A lone tryptophan, the only one in its chain, sits on a strand of this target, a VOC domain-containing protein from Micromonosporaceae.

Target sequence: MLRKIDCVMVRVADLAAASEFYGRVFGLRPLWQDETSVGMGMPETDAEIVLHTLDLPAERSVYYLVDDVPGAVLTAEAAGCVVAEGPFDIAIGKCAVLRDPFGNTVGLLDMSKGPRTAGPS

Starting binder, 70 residues: EEVDLENMSDEEFIALYRRFQEAFERRGGGGSDDDDEFRYFYFRLFMYYRSYHRRERRRRRRRRRRRRRR

In silico complex, binder last:
Amino acid sequence: MLRKIDCVMVRVADLAAASEFYGRVFGLRPLWQDETSVGMGMPETDAEIVLHTLDLPAERSVYYLVDDVPGAVLTAEAAGCVVAEGPFDIAIGKCAVLRDPFGNTVGLLDMSKGPRTAGPS
Amino acid sequence: EEVDLENMSDEEFIALYRRFQEAFERRGGGGSDDDDEFRYFYFRLFMYYRSYHRRERRRRRRRRRRRRRR
């Protein structure tokens, strides 16, 4: 089911200071940013560390790539997970948030809307 | 009332996202039931926005590969 880590969300009080620290100390590279968030990358994976100042539900969860979010949700519910949020649309597919039987939050996303592939269409 | 993110221009989407981002920050993360619905809606918009950036980075990489590099 889980193919790879897509991102880890990390809430911080001071975005600029945390972004500088993660870049300098841990060697992460900023990929995108706005006033509340910085997506940071690593050389050996496409996974992002998302530093943010937002008080979001599930702001401290790990998000995993799956093949099909609705299908993964049905399988996980049958196994004892509870759906906390979704499935809902995102630009590249669908997203959902689960709570496992051990009290952890598990984020899922897919690319069911596909990356823009080669060629105009 | 209904928002069709898939048919929205990039400029319209960014403007919408920033408007909700500012409103979310002003609310200060209050704990009322109405605040929870707002937080969940904004969370969905934030996840959309993050995946939008990933899609845009792939578009930029493809445009650069199609041009000759010097």

Nothing here was measured at the bench: structures and binding effects alike are computational predictions. In each round, a script edited the reference, meaning the best binder so far. The starting design, the first reference, could not be placed on the target with confidence.

## Round 1: both helices

Gln21Arg, Phe24His and Glu25Leu altered the binder's first helix, and Phe46Tyr its second. None of the old residues had reliable contacts. The variant was predicted to bind about as well as the reference. Its placement remained uncertain, and the edits were dropped.

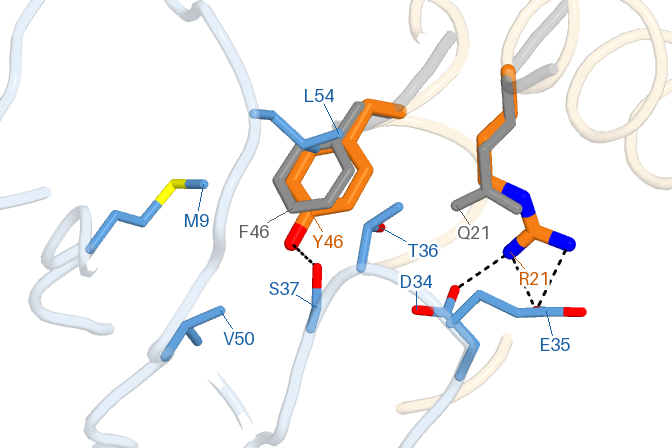
Phe46Tyr and Gln21Arg with target Met9, Asp34 and Leu54; in close-ups, old side chains are gray, new ones orange and target residues blue. Each close-up shows one of several predicted models, with close polar atoms joined by dashes; the text goes by what most predictions agree on, which may be fewer bonds.

## Round 2: two lysines

Met47Lys and Arg50Lys put lysines into the second helix, replacing residues without known partners. The predicted outcome, against the reference, was a loss. Burying a charge in place of methionine can be costly, but no dependable pose showed whether that happened.

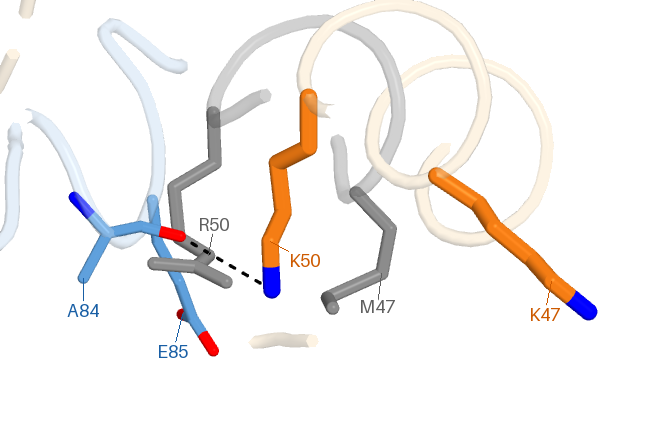
Met47Lys and Arg50Lys with target Ala84 and Glu85, the old binder overlaid on the new pose.

## Round 3: moving charges

Arg39His, Phe43Arg, Arg50His and Tyr52Phe rearranged charges and rings along the second helix, whose contacts were unknown. Together they seemed, in the model, to diminish affinity. No trustworthy interface emerged to explain why.

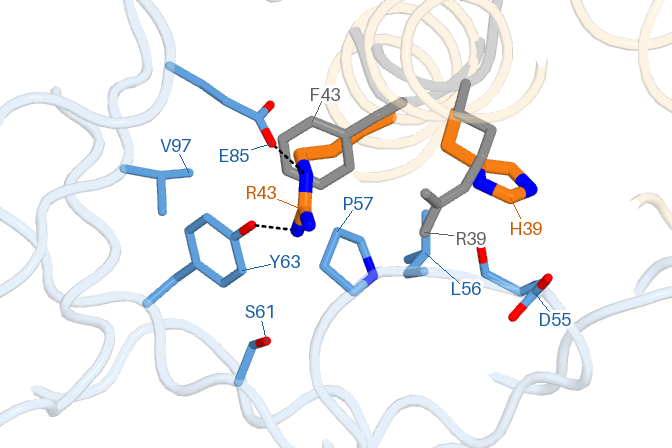
Phe43Arg and Arg39His with target Asp55, Tyr63 and Glu85.

## Round 4: three arginines and a methionine

Arg39Trp, Met47Gln, Arg50Glu and Arg57Gln replaced second-helix residues with no established contacts. The model expected binding to fall. Shedding positive charge might suit this acidic target poorly, though the variant's position was too uncertain to tell.

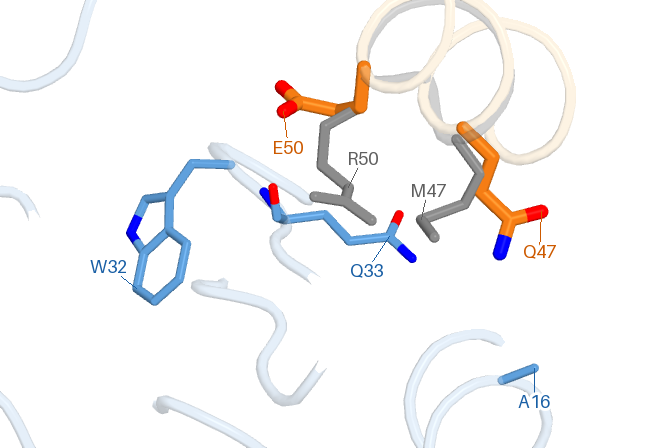
Arg50Glu and Met47Gln with target Ala16, Trp32 and Gln33, the old binder overlaid on the new pose.

## Round 5: conservative edits

Glu6Asp shortened an acid in a binder loop, and Phe24Tyr added a hydroxyl on the first helix. Neither original had an assignable partner. Incorporating both was predicted to leave affinity about the same, and the binder still lacked a settled pose.

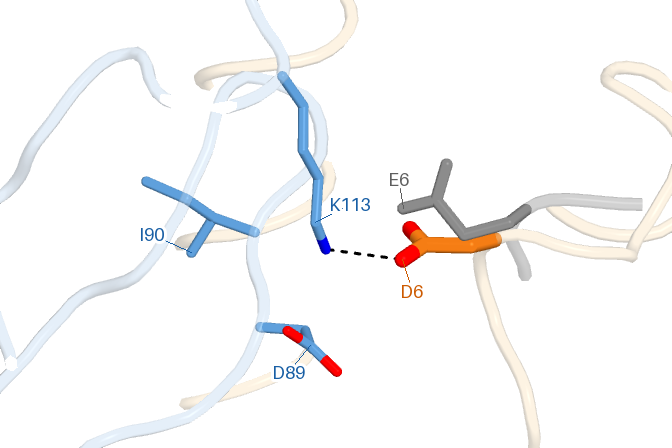
Glu6Asp with target Asp89, Ile90 and Lys113.

## Round 6: shorter polar side chains

Glu25Ser on the first helix accompanied Arg44Gln, Arg54Ser and Arg55Lys on the second, all at positions with unresolved contacts. The set weakened predicted binding. It again removed positive charge, but no reliable structure tied the loss to that.

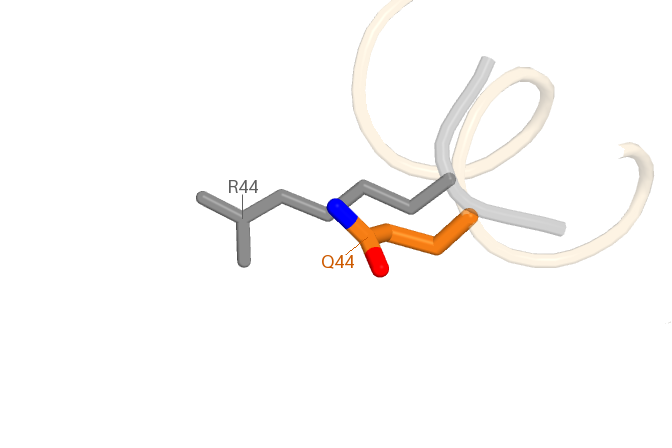
Arg44Gln, with the old binder overlaid on the new pose and no target residue close enough to draw.

## Round 7: removing two rings

Phe24Gln and Tyr40Ser swapped an aromatic residue on each helix, neither with known contacts, for a polar one. The variant was computed to be little different from the reference in binding. With both designs poorly placed, this said little about either ring.

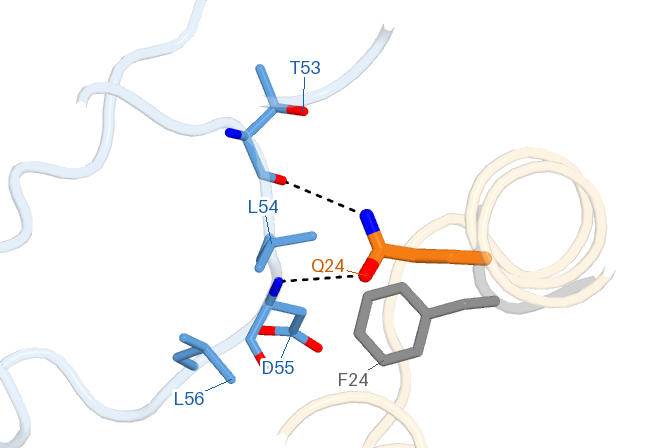
Phe24Gln with target Leu54, Asp55 and Leu56.

## Round 8: larger rings

Met47Phe and His53Trp added aromatic bulk at second-helix positions whose partners were undetermined. Relative to the reference, the computed result was a loss. Rigid rings are harder to accommodate than flexible methionine, but crowding was only a guess without a firm pose.

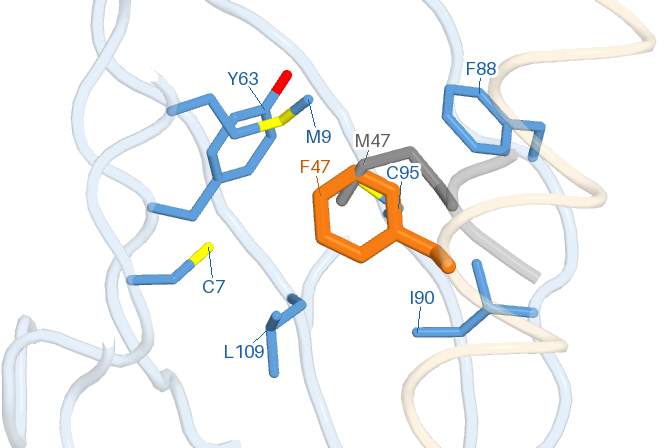
Met47Phe with target Met9, Tyr63, Phe88 and Cys95.

## Round 9: a histidine and an acid

Phe43His and Tyr48Glu made the second helix more polar, at residues with no dependable contacts. The pair appeared to lower modelled affinity. Lost hydrophobic surface was a possible cause, though the binder again could not be located reliably.

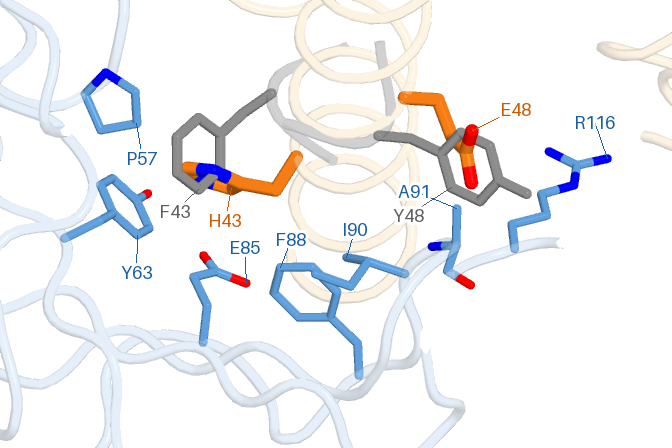
Phe43His and Tyr48Glu with target Tyr63, Glu85, Phe88 and Ile90.

## Round 10: loop and helices

Glu6Asp returned in the loop, with Gln21Leu and Phe24Met on the first helix and Arg39Ala on the second. What the originals touched was unknown. Binding was expected to drop, and there were no credible contacts to account for it.

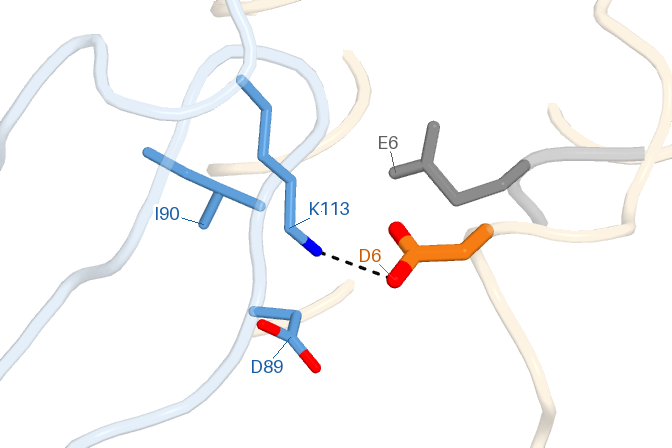
Glu6Asp with target Asp89, Ile90 and Lys113.

## Round 11: trading places

Tyr48Arg and Arg50Tyr exchanged two second-helix side chains, neither with a defined partner. Making the exchange was predicted to leave affinity roughly unaltered. The pose stayed unresolved, and opposing effects could have cancelled.

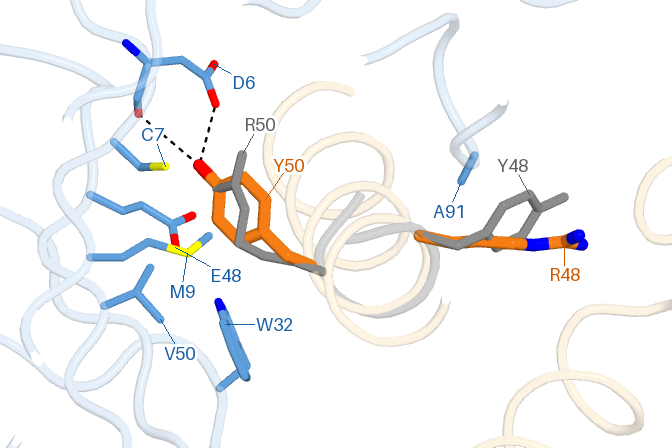
Arg50Tyr and Tyr48Arg with target Asp6, Met9, Trp32 and Ala91.

## Round 12: smaller side chains

Arg18Asp reversed a first-helix charge, while Phe43Val, Met47Ser and Tyr52Ile trimmed the second helix. None had established contacts. These edits weakened computed binding. Smaller side chains offer less surface to bury, but no convincing pose supported that explanation.

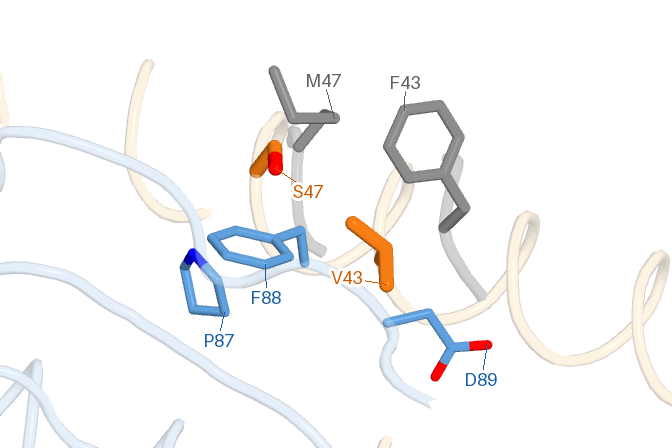
Phe43Val and Met47Ser with target Pro87, Phe88 and Asp89, the old binder overlaid on the new pose.

## Round 13: rings and histidines

Phe24Tyr and Met47Phe were retried with Arg58His and Arg62His, late in the second helix, still without contacts to consult. The variant was a weaker predicted binder than the reference, and no better placed. Every set replacing binder Met47 had now lost, although none changed it alone.

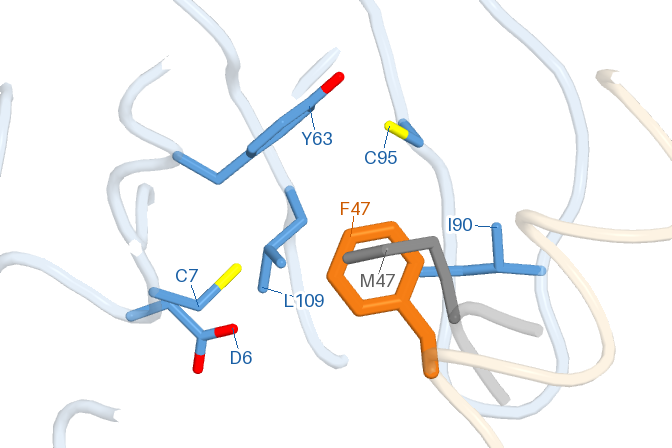
Met47Phe with target Tyr63, Ile90 and Cys95, the old binder overlaid on the new pose.

## Round 14: two tyrosines

Phe24Tyr and Arg44Tyr put a tyrosine on each helix, replacing residues with uncertain surroundings. The predicted binding outcome was essentially a wash. No clear interface formed, and the starting design remained the reference.

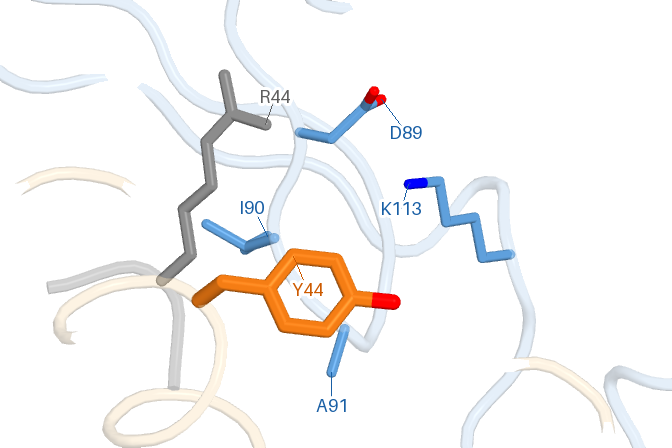
Arg44Tyr with target Asp89, Ile90 and Lys113, the old binder overlaid on the new pose.

## Round 15: positions 42 and 50

Tyr42Phe removed a hydroxyl, and Arg50Tyr replaced a charge with a ring, at second-helix positions lacking known contacts. The pair seemed to enhance predicted affinity greatly, and the variant became the reference.

The binder now had a confident pose. Its Phe42 rested against target Leu54 and Leu56, a greasy loop surface that plausibly suited a ring without a hydroxyl. Its Tyr50 lay on target Cys7, Met9, Trp32 and Val50 and hydrogen-bonded to both the side chain and backbone of target Asp6. Tyrosine suits such a spot, burying its ring while reaching a polar rim.

Neither edit earned the credit alone. Arg50Tyr had brought no gain in round 11, so it may have needed Phe42, or been offset there by Tyr48Arg.

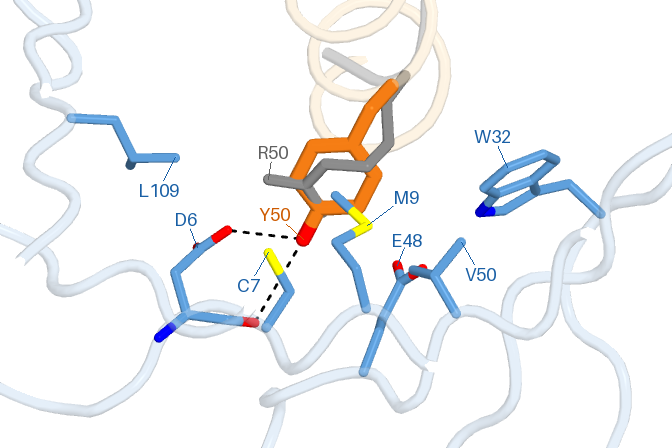
Arg50Tyr with target Asp6, Cys7, Met9, Trp32 and Val50.

## Round 16: along the second helix

The edits were Tyr40Ser, Tyr52Phe, His53Gln and Arg57Ala. Binder Tyr40 had leaned on target Pro57 and Arg60, Tyr52 had grazed target Ala91, and His53 had touched target Trp32. Binder Arg57 had contacted target Leu31 and Asp46, hydrogen-bonding to the latter's backbone, and formed a salt bridge with target Glu48. The model expected binding to rise, and all four edits were carried forward.

Ser40 hydrogen-bonded to target Glu85, while Phe52 and Gln53 kept their predecessors' partners. Ala57 gave up the salt bridge and nestled against target Leu31 and Trp32. The first helix changed partners too: binder Arg18 paired with target Glu35, Phe24 met target Leu56, and Glu25 moved from target Thr36 to Leu54. Binder Gln21 lost its hydrogen bonds to target Asp34 and Thr36. Smaller side chains may have let the binder seat better, but no edit was isolated.

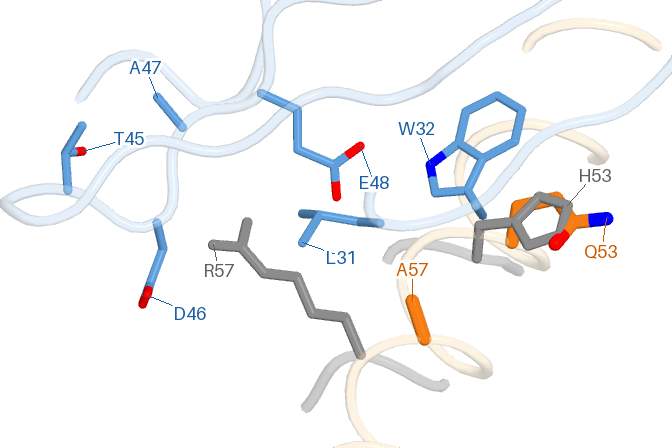
Arg57Ala and His53Gln with target Leu31, Trp32, Asp46 and Glu48.

## Round 17: positions 6 and 57

Glu6Asp shortened the loop residue that lay against target Lys113 and formed a salt bridge with it. Ala57Arg restored arginine where alanine had touched target Leu31 and Trp32. Incorporating both was predicted to reduce affinity, so neither was kept.

Binder Asp6 kept the salt bridge but lost the packing. Arg57 regained its bridge to target Glu48 and stayed on Leu31, but no longer touched Trp32. Binder Tyr49 and Tyr50 gained contacts, while Tyr48 lost target Asp89 and Arg58 lost target Asp46. An exposed salt bridge competes with water and may not have repaid the disturbed fit, though Glu6Asp could also have contributed.

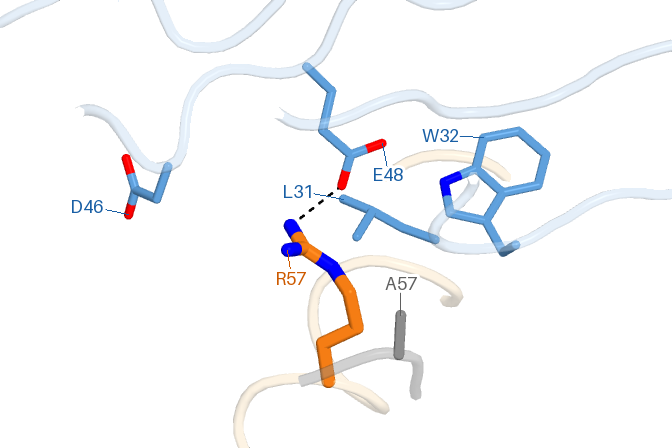
Ala57Arg with target Leu31, Trp32, Asp46 and Glu48.

## Round 18: positions 49 and 63

Tyr49His replaced a ring that touched and hydrogen-bonded to target Asp34. Arg63Asn changed a residue farther along the second helix with no persistent target contact. The pair weakened predicted binding and was discarded.

His49 preserved both interactions, and Asn63 found no steady partner. Binder Arg18 lost its salt bridge to target Glu35, but the contacts at the edited positions did not explain the decline.

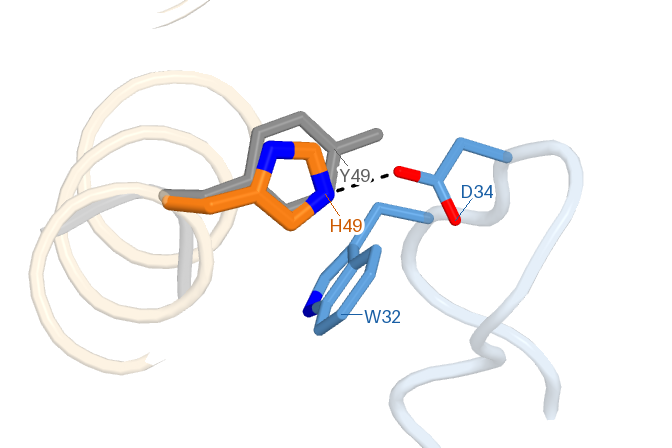
Tyr49His with target Trp32 and Asp34.

## Round 19: four second-helix positions

Arg44Gln, Tyr48Met, Arg54Glu and Arg59Thr came together. Binder Arg44 had lain against target Glu85 and Phe88, and Arg54 against target Asp6 and Ile92, each forming a salt bridge with its acid. Binder Tyr48 had covered target Asp89, Ile90 and Ala91, while Arg59 had no lasting contact. The variant was predicted to be a far weaker binder than the reference and was rejected.

The pose itself became unreliable. Removing both bridges and putting an acid where target Asp6 had been a partner probably hurt, though the individual costs could not be separated.

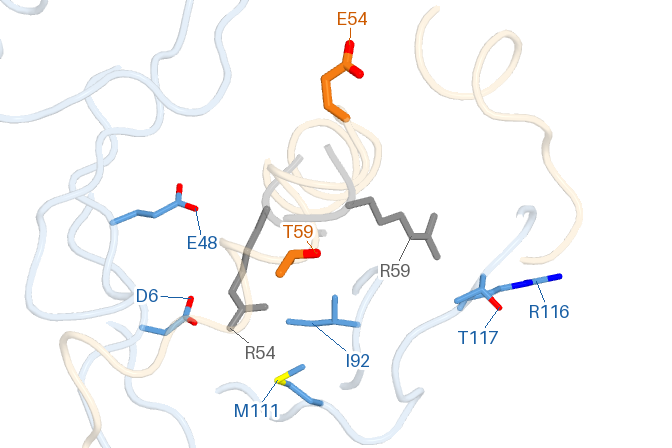
Arg54Glu and Arg59Thr with target Asp6, Glu48 and Ile92, the variant overlaid on the earlier design's pose.

## What the predictions favor

The best design came from round 16 and was predicted to bind far better than the start. It carried Tyr40Ser, Tyr42Phe, Arg50Tyr, Tyr52Phe, His53Gln and Arg57Ala.

Final binder: EEVDLENMSDEEFIALYRRFQEAFERRGGGGSDDDDEFRSFFFRLFMYYYSFQRREARRRRRRRRRRRRR

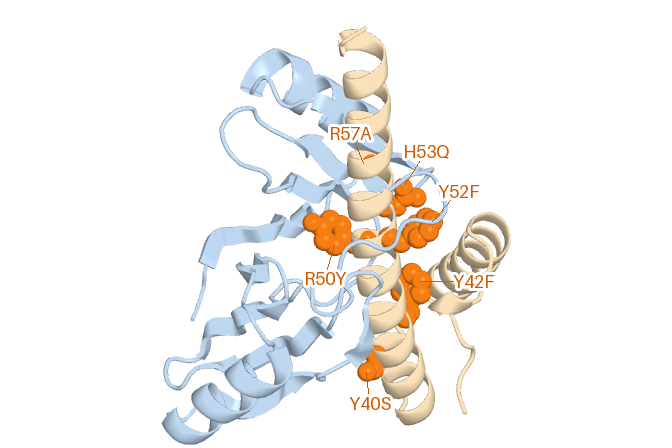
The final complex, with the target pale blue, the binder pale orange and side chains that differ from the start as orange spheres.

The predictions favor a hydrophobic face on the binder's second helix. Phe42 and Phe46 covered target Leu54 and Leu56, helped by Phe24 from the first helix. Phe43 and flexible Met47 met target Tyr63 and Phe88, and Tyr48 lay along target Ile90. Binder position 50 suited tyrosine, with its ring on target Met9 and Trp32 and a hydrogen bond to target Asp6.

Around that core, they favor arginines facing acids: binder Arg18, Arg39, Arg44 and Arg54 paired with target Glu35, Asp55, Glu85 and Asp6, respectively. Small residues suited binder positions 40 and 57, serine for a hydrogen bond and alanine for a close fit beside target Trp32.

Because edits always came in groups, the cautions are inferences. The predictions argue against replacing binder Phe43 or Met47, stripping or reversing those positive charges, and adding a salt bridge at the expense of close packing.